The target is UDP-N-acetylglucosamine kinase from the Parcubacteria group.

Target sequence: MKTFILVMDGMSGAGKTTVTKLLLDKLPRTAHIGMDRIKKFISDFERGTIDNAIAREVTAVMARKYLDLGLSIIVDQPFKADDEVTAYNRMALDCAVPCYKFQLYADPDIALQRVIERTKANHGDLTEERAKRNISLFKPRADLGFEMIDTTDLKPEMAAKKILEKISHE

Starting nanobody, numbered sequentially along the chain: EVQLVESGGGLVQAGESLRLSCAASGSTSLFIRMGWYRQPPGKQREGVAAITLIGVIDYAESVKGRFAISKANAKNTVYLQMNSLRPEDTAVYYCKVRQLLLEYWGQGTQVTVSS

Co-folded model of the target and the binder:
Amino acid sequence: MKTFILVMDGMSGAGKTTVTKLLLDKLPRTAHIGMDRIKKFISDFERGTIDNAIAREVTAVMARKYLDLGLSIIVDQPFKADDEVTAYNRMALDCAVPCYKFQLYADPDIALQRVIERTKANHGDLTEERAKRNISLFKPRADLGFEMIDTTDLKPEMAAKKILEKISHE
Amino acid sequence: EVQLVESGGGLVQAGESLRLSCAASGSTSLFIRMGWYRQPPGKQREGVAAITLIGVIDYAESVKGRFAISKANAKNTVYLQMNSLRPEDTAVYYCKVRQLLLEYWGQGTQVTVSS
Repeated sequence: MKTFILVMDGMSGAGKTTVTKLLLDKLPRTAHIGMDRIKKFISDFERGTIDNAIAREVTAVMARKYLDLGLSIIVDQPFKADDEVTAYNRMALDCAVPCYKFQLYADPDIALQRVIERTKANHGDLTEERAKRNISLFKPRADLGFEMIDTTDLKPEMAAKKILEKISHE
Repeated sequence: EVQLVESGGGLVQAGESLRLSCAASGSTSLFIRMGWYRQPPGKQREGVAAITLIGVIDYAESVKGRFAISKANAKNTVYLQMNSLRPEDTAVYYCKVRQLLLEYWGQGTQVTVSS
């Protein structure tokens, strides 16, 4: 299988985490990275433009290093700015690998119900208010080359299958 | 796409001051490093001053104490305050920013210091 970059973005509650785990179970030699994981490595991380920028920068360094070592990557994070997409497209060109981009989304009410149910099941502390805000901030970016996957009525296994079929066609 | 717009250059007398601006557009994220470089007539481009994302500042020895770099994160803008200008400060001044493993350069602004 050819080395690749896979960018995974999506609405909170659209099943991104589950789909990503299913992909990783099927994809050999693939690193799962993203800014949310990097934030946990900073002892006094503070939400805001500076620390978010730090996390994005470290993620990009990790992405390039994994590619240089011959691993594929799944970059699992929000892609809000055009320059972030530009950076990963350029990285793909420099490393001579394809860059696949997907956004998962769902009906906002269904997405909210999924977030609430998951939080209760995992004894999480994400408030309904924060979940609603996160869902409302999602912006579809087909204009930046993201393939959109509606998960309202689509099981995670089928979403993963669609993504795997795209990657396999190379 | 990130675009850099430089301003504030011009012709001044030795001992006077100028303030350069470089505004970055096309990004909602901050830059890991923003800085100024200059190319004097007939010479190679050289670093002048830089400021990192977290505010660490570095100056070329020839400008320490005379030049001051600063930034306004809300505007994605970096500034160079140039005081006590000398004829040897005459150069084209370039803004450079770095983000997500990419570097971007401005088109340059001329600074001319006459004796």

All structures and outcomes below are computed predictions and may differ from real binding.

With p.Ser27Glu/p.Ser29Val, the binder is predicted to grip the target less well. In the starting design, Ser27 of CDR1 hydrogen-bonds to target Asp83, which Ser29 only grazes. The mutant cannot be placed on the target with confidence. An acid facing Asp83 may be repelled, although the two mutations are not tested separately. The starting design remains the baseline.

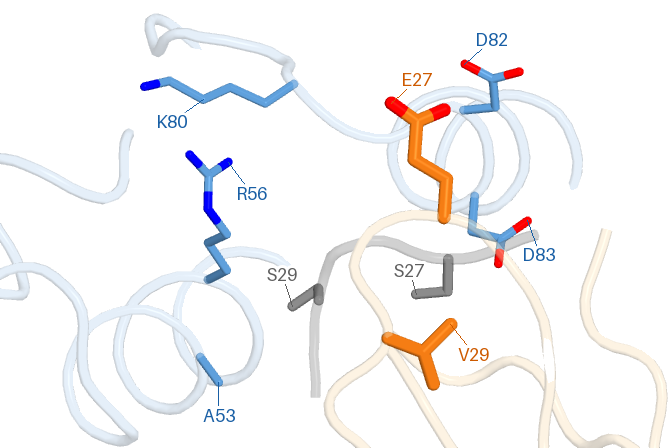
Close-up of p.Ser27Glu/p.Ser29Val with target Lys80, Asp82 and Asp83, showing old side chains in gray, new ones in orange and target residues in blue. Each close-up shows one of several predicted models, with close polar atoms joined by dashes; the text counts only contacts that most of the models share.

In the event of p.Ser27Asp alone, affinity will probably fall sharply. Again no reliable binding pose emerges. The serine hydroxyl can donate a hydrogen bond to target Asp83, whereas a carboxylate cannot and brings a like charge. Repulsion from the acidic stretch of target Asp82 to Glu84 would fit both mutants at this position. Ser27 is retained.

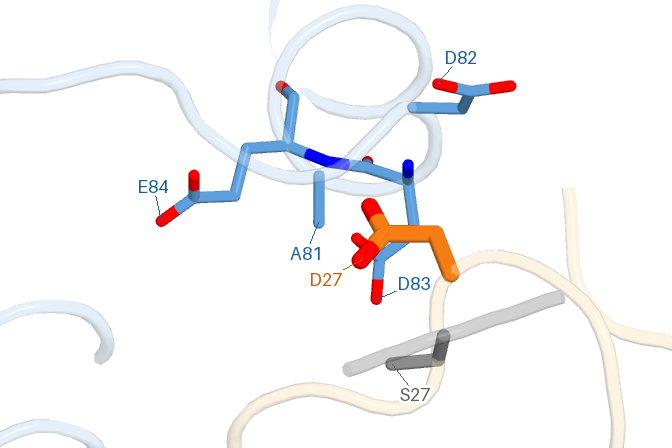
The p.Ser27Asp mutant laid onto the earlier design's pose, with target Ala81, Asp82, Asp83 and Glu84.

Should p.Ile54Val be adopted in CDR2, the target is expected to be held about equally tightly. The binder's Ile54 only brushes target Ile50 and target Ile54, and the shorter valine brushes just the latter. Such a marginal contact apparently costs little to trim. The baseline is unchanged.

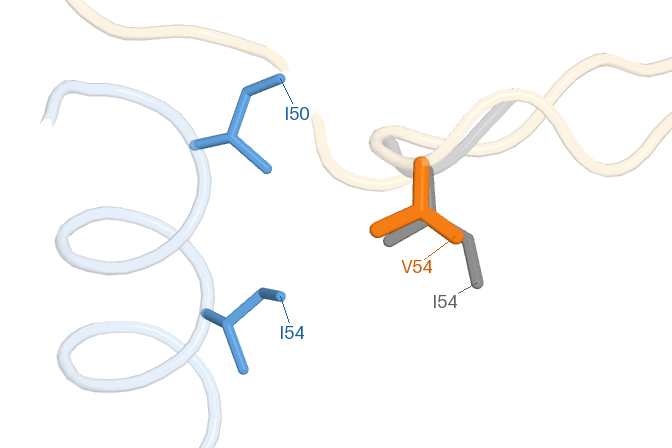
Binder mutation p.Ile54Val with target Ile50 and Ile54.

With p.Gln99Arg/p.Leu102Tyr in CDR3, the modelled grip improves. Gln99 hydrogen-bonds to target Asp83, whereas Arg99 lies against that residue and forms a salt bridge with it. Tyr102 keeps the leucine's packing on target Ala87 and Arg90 and adds hydrogen bonds to target Asp94 and the backbone of Met91. Binder Val2 also gains contact with target Asp83, and binder Leu100 with target Ala60. Both charge pairing and the tyrosine hydroxyl plausibly help, though their shares are unknown. This mutant becomes the baseline.

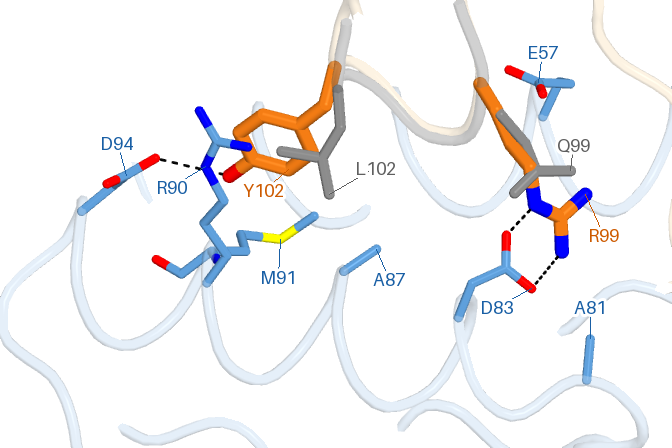
Mutations p.Gln99Arg/p.Leu102Tyr with target Asp83, Ala87, Arg90, Met91 and Asp94.

In the event of p.Ile32Ala in CDR1, affinity is predicted to increase. Both isoleucine and alanine rest against target Glu57, so the contacts do not explain the gain. One possibility is that less hydrophobic bulk suits a position beside a charged carboxylate. Ala32 is carried forward.

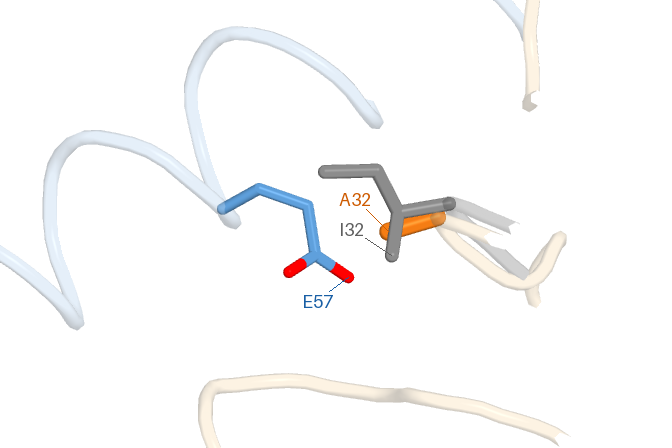
Mutation p.Ile32Ala with target Glu57.

Should p.Ala32Phe/p.Tyr102Leu be adopted, the target will probably be held more weakly. Phe32 meets target Glu57 as alanine does. Leu102 still packs against target Ala87 and Arg90 but cannot make the tyrosine's hydrogen bonds to Met91 and Asp94. A new salt bridge between binder Arg99 and target Glu84 appears insufficient to compensate. The lost bonds, the added bulk at position 32 or both may be responsible, and the baseline stands.

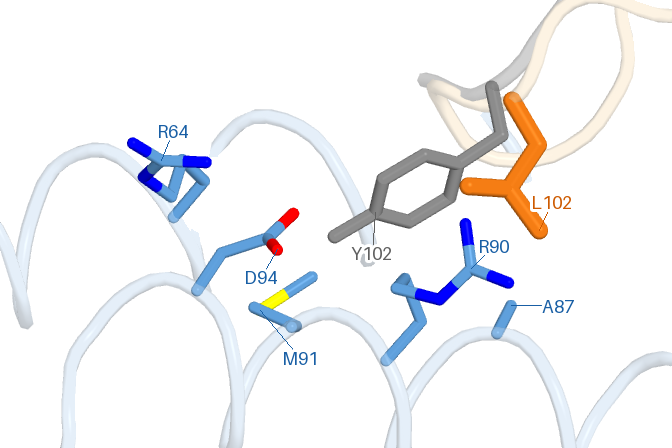
Mutation p.Tyr102Leu with target Ala87, Arg90, Met91 and Asp94.

With p.Leu30Pro in CDR1, the predicted grip is about the same. Leu30 lies against target Thr49 and Ile50. Proline keeps Thr49 and exchanges Ile50 for target Ala53, while binder Leu53 takes up contact with Ile50. The nonpolar packing seems to be redistributed with little net change, and Leu30 stays in the baseline.

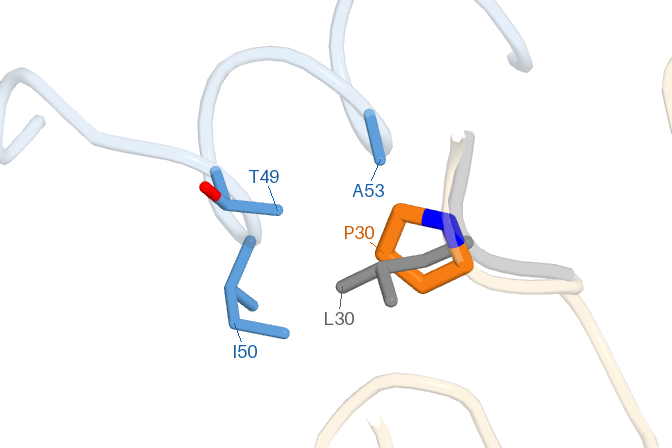
Mutation p.Leu30Pro with target Thr49, Ile50 and Ala53.

In the event of p.Ile54Phe, computed affinity drops steeply. The phenylalanine packs against target Ile50 and Ile54, which the binder's isoleucine scarcely reaches, so the contacts alone do not account for the loss. Since valine is tolerated here, the large ring may crowd the target helix or strain CDR2. More contact need not mean a better design, and the mutation is discarded.

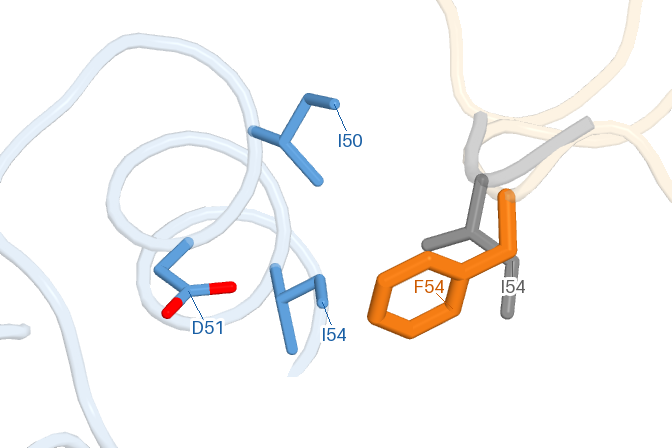
Binder mutation p.Ile54Phe with target Ile50, Asp51 and Ile54.

Should p.Arg98Glu be adopted in CDR3, the target is expected to be held more tightly. Arg98 makes only glancing contact with target Glu57, and Glu98 has no persistent contact with the target. No new interaction explains the improvement, which may arise indirectly through the conformation of the loop. This mutant becomes the baseline.

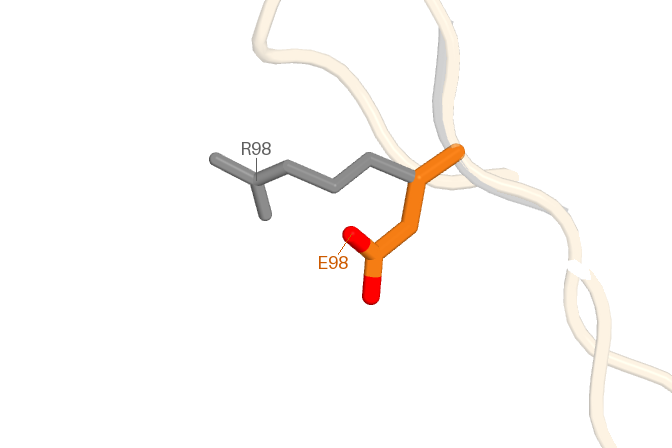
Mutation p.Arg98Glu, with no target residue close enough to be drawn.

With p.Ser29Leu/p.Leu100Met, the binder is predicted to grip far less well. Ser29 grazes target Ala81 in the baseline, whereas Leu29 has no lasting target contact. In CDR3, Leu100 sits among target Arg56, Glu57, Ala60, Glu84 and Ala87, with its backbone hydrogen-bonded to Glu57. Met100 keeps that bond and reaches target Tyr88 but no longer packs against Glu57.

The surrounding interface also shifts. Binder Leu30 leaves target Thr49 and Ile50, and binder Ala32 leaves Glu57, while binder Phe31, Leu53 and Arg99 gain contact with target Ala53, Ile50 and Glu84, respectively. The displacement of CDR1 may underlie the loss, but either mutation could cause it. Neither is kept.

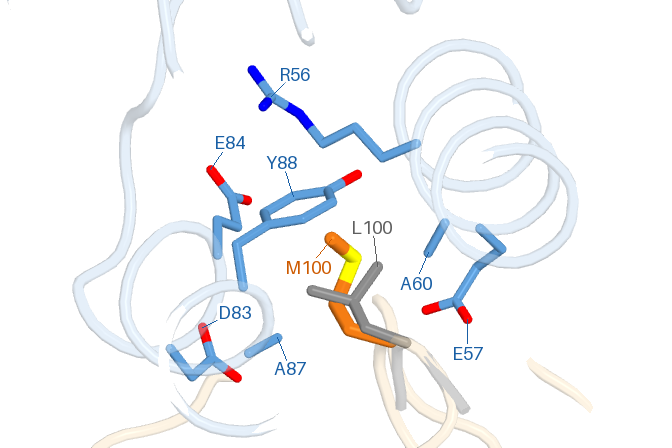
Mutation p.Leu100Met with target Arg56, Glu57, Ala60, Glu84, Ala87 and Tyr88.

In the event of p.Leu101Tyr/p.Tyr102Arg, affinity will probably decrease greatly. Leu101 occupies a patch formed by target Ala60, Val61 and Arg64. Tyr101 abandons it, lying instead against target Arg90 and Met91 and taking over the hydrogen bonds of Tyr102 to the Met91 backbone and Asp94. Arg102 presses against the like-charged Arg90. The vacated patch and charge repulsion are likely costs, apparently outweighing a new salt bridge from binder Arg99 to target Glu84. The baseline is retained.

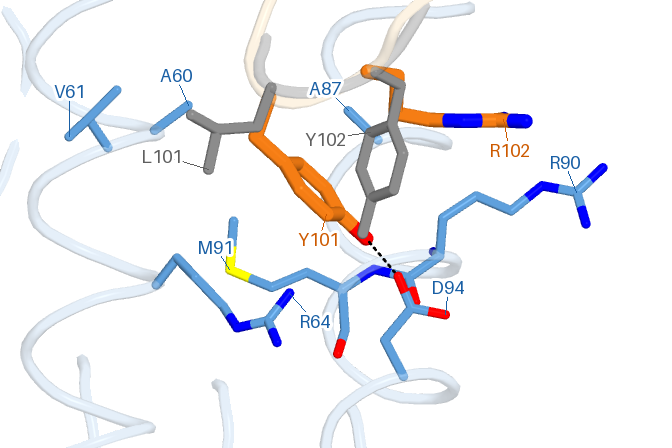
Mutations p.Leu101Tyr/p.Tyr102Arg with target Ala60, Val61, Arg64, Arg90, Met91 and Asp94.

Should p.Leu101Ile/p.Tyr102Asp be adopted, the target is predicted to be held much more weakly. The pose is too uncertain to assign new contacts. Isoleucine is a conservative replacement, whereas aspartate removes the ring that lies on target Ala87 and Arg90 and the hydroxyl that reaches Met91 and Asp94. It may also be repelled by Asp94, making it the likelier cause. The mutant is set aside.

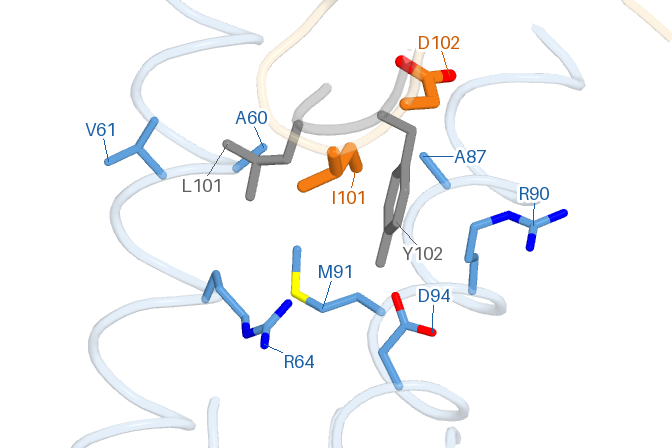
Mutations p.Leu101Ile/p.Tyr102Asp with target Ala60, Val61, Arg64, Ala87, Arg90 and Asp94.

With p.Leu101Ile/p.Tyr104Phe, the modelled grip strengthens. Ile101 preserves the leucine's contacts with target Ala60, Val61 and Arg64 and extends them to Met91. At the end of CDR3, Tyr104 has no consistent target contact, and Phe104 just touches target Arg90. Fuller nonpolar packing at position 101 is a plausible explanation, but Phe104 may contribute. The result also points to Asp102 as the liability in the preceding mutant. Both mutations enter the baseline.

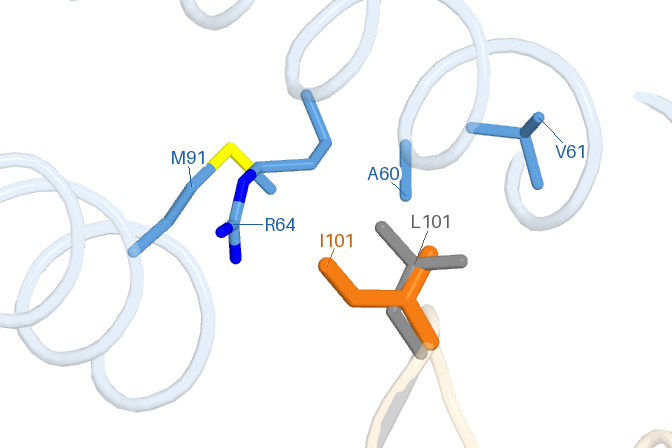
Mutation p.Leu101Ile with target Ala60, Val61, Arg64 and Met91.

In the event of p.Ala32Met/p.Tyr102Phe, affinity is expected to decline sharply. Met32 adds target Ala53 to its contact with Glu57, and binder Leu53 gains contact with target Ile50. Phe102 packs against target Ala87, Arg90 and Met91 but, lacking a hydroxyl, loses the hydrogen bonds to Met91 and Asp94. As with p.Ala32Phe/p.Tyr102Leu, added bulk at position 32 coincides with the loss of those bonds, so the two effects cannot be separated. The baseline is unchanged.

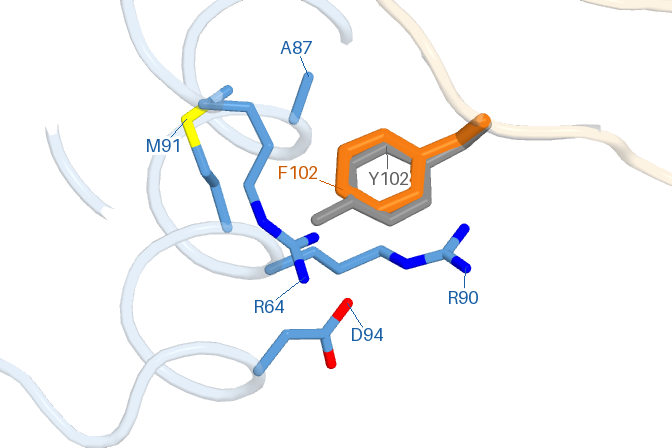
Mutation p.Tyr102Phe with target Ala87, Arg90, Met91 and Asp94.

Should p.Arg99Tyr/p.Leu100Asn be adopted, the target will probably be held far more weakly. No dependable pose is obtained. Tyrosine cannot reproduce the salt bridge from Arg99 to target Asp83, and the polar asparagine is presumably a poor substitute for leucine between target Ala60, Ala87 and their charged neighbors. Either change could unseat CDR3, and neither is carried forward.

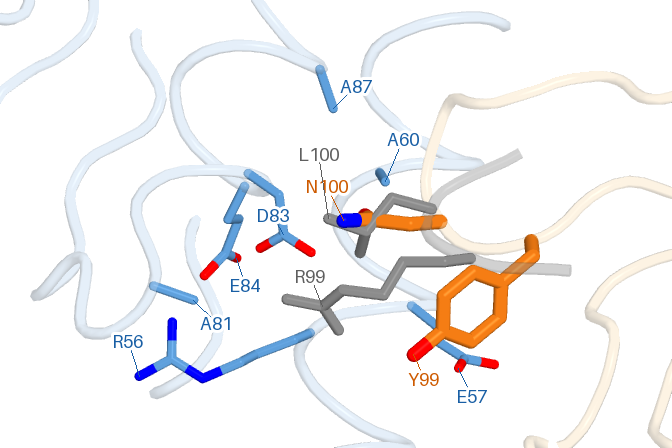
Mutations p.Arg99Tyr/p.Leu100Asn with target Arg56, Glu57, Ala60, Asp83, Glu84 and Ala87.

The best design overall carries p.Ile32Ala/p.Arg98Glu/p.Gln99Arg/p.Leu101Ile/p.Leu102Tyr/p.Tyr104Phe. It is predicted to bind far better than the starting nanobody, and its interface is modelled with confidence.

Final sequence: EVQLVESGGGLVQAGESLRLSCAASGSTSLFARMGWYRQPPGKQREGVAAITLIGVIDYAESVKGRFAISKANAKNTVYLQMNSLRPEDTAVYYCKVERLIYEFWGQGTQVTVSS

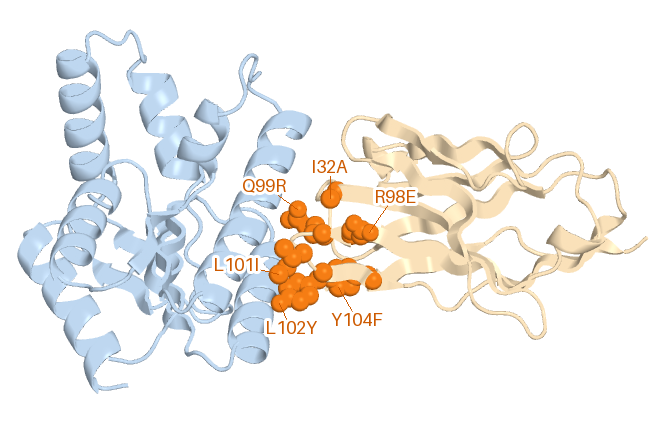
The whole final complex, with the target in pale blue, the binder in pale orange and side chains that differ from the start as orange spheres.

The predictions favor a binder whose CDR3 positions 99 to 102 carry the interface across this largely helical surface. The preferred arrangement has arginine at 99 to pair with target Asp83, leucine at 100 between target Ala60 and Ala87, and a branched aliphatic residue at 101 against target Ala60, Val61, Arg64 and Met91. Tyrosine at 102 supplies both a ring for target Ala87 and Arg90 and a hydroxyl for target Asp94 and the Met91 backbone. These preferences all rest on paired mutations, so individual contributions are inferred.

Around this core, the predictions favor serine at binder position 27 to hydrogen-bond with target Asp83 and a small side chain at 32 beside target Glu57. Binder Leu30 and Leu53 cover the target helix from Thr49 to Ile54, with proline tolerated at 30. Glutamate is preferred to arginine at binder position 98, despite making no steady contact. The changes to avoid are an acid at 27 and a large aromatic at 54 and, less certainly, bulk at 32, an aromatic at 101, and replacement of Arg99, Leu100 or Tyr102.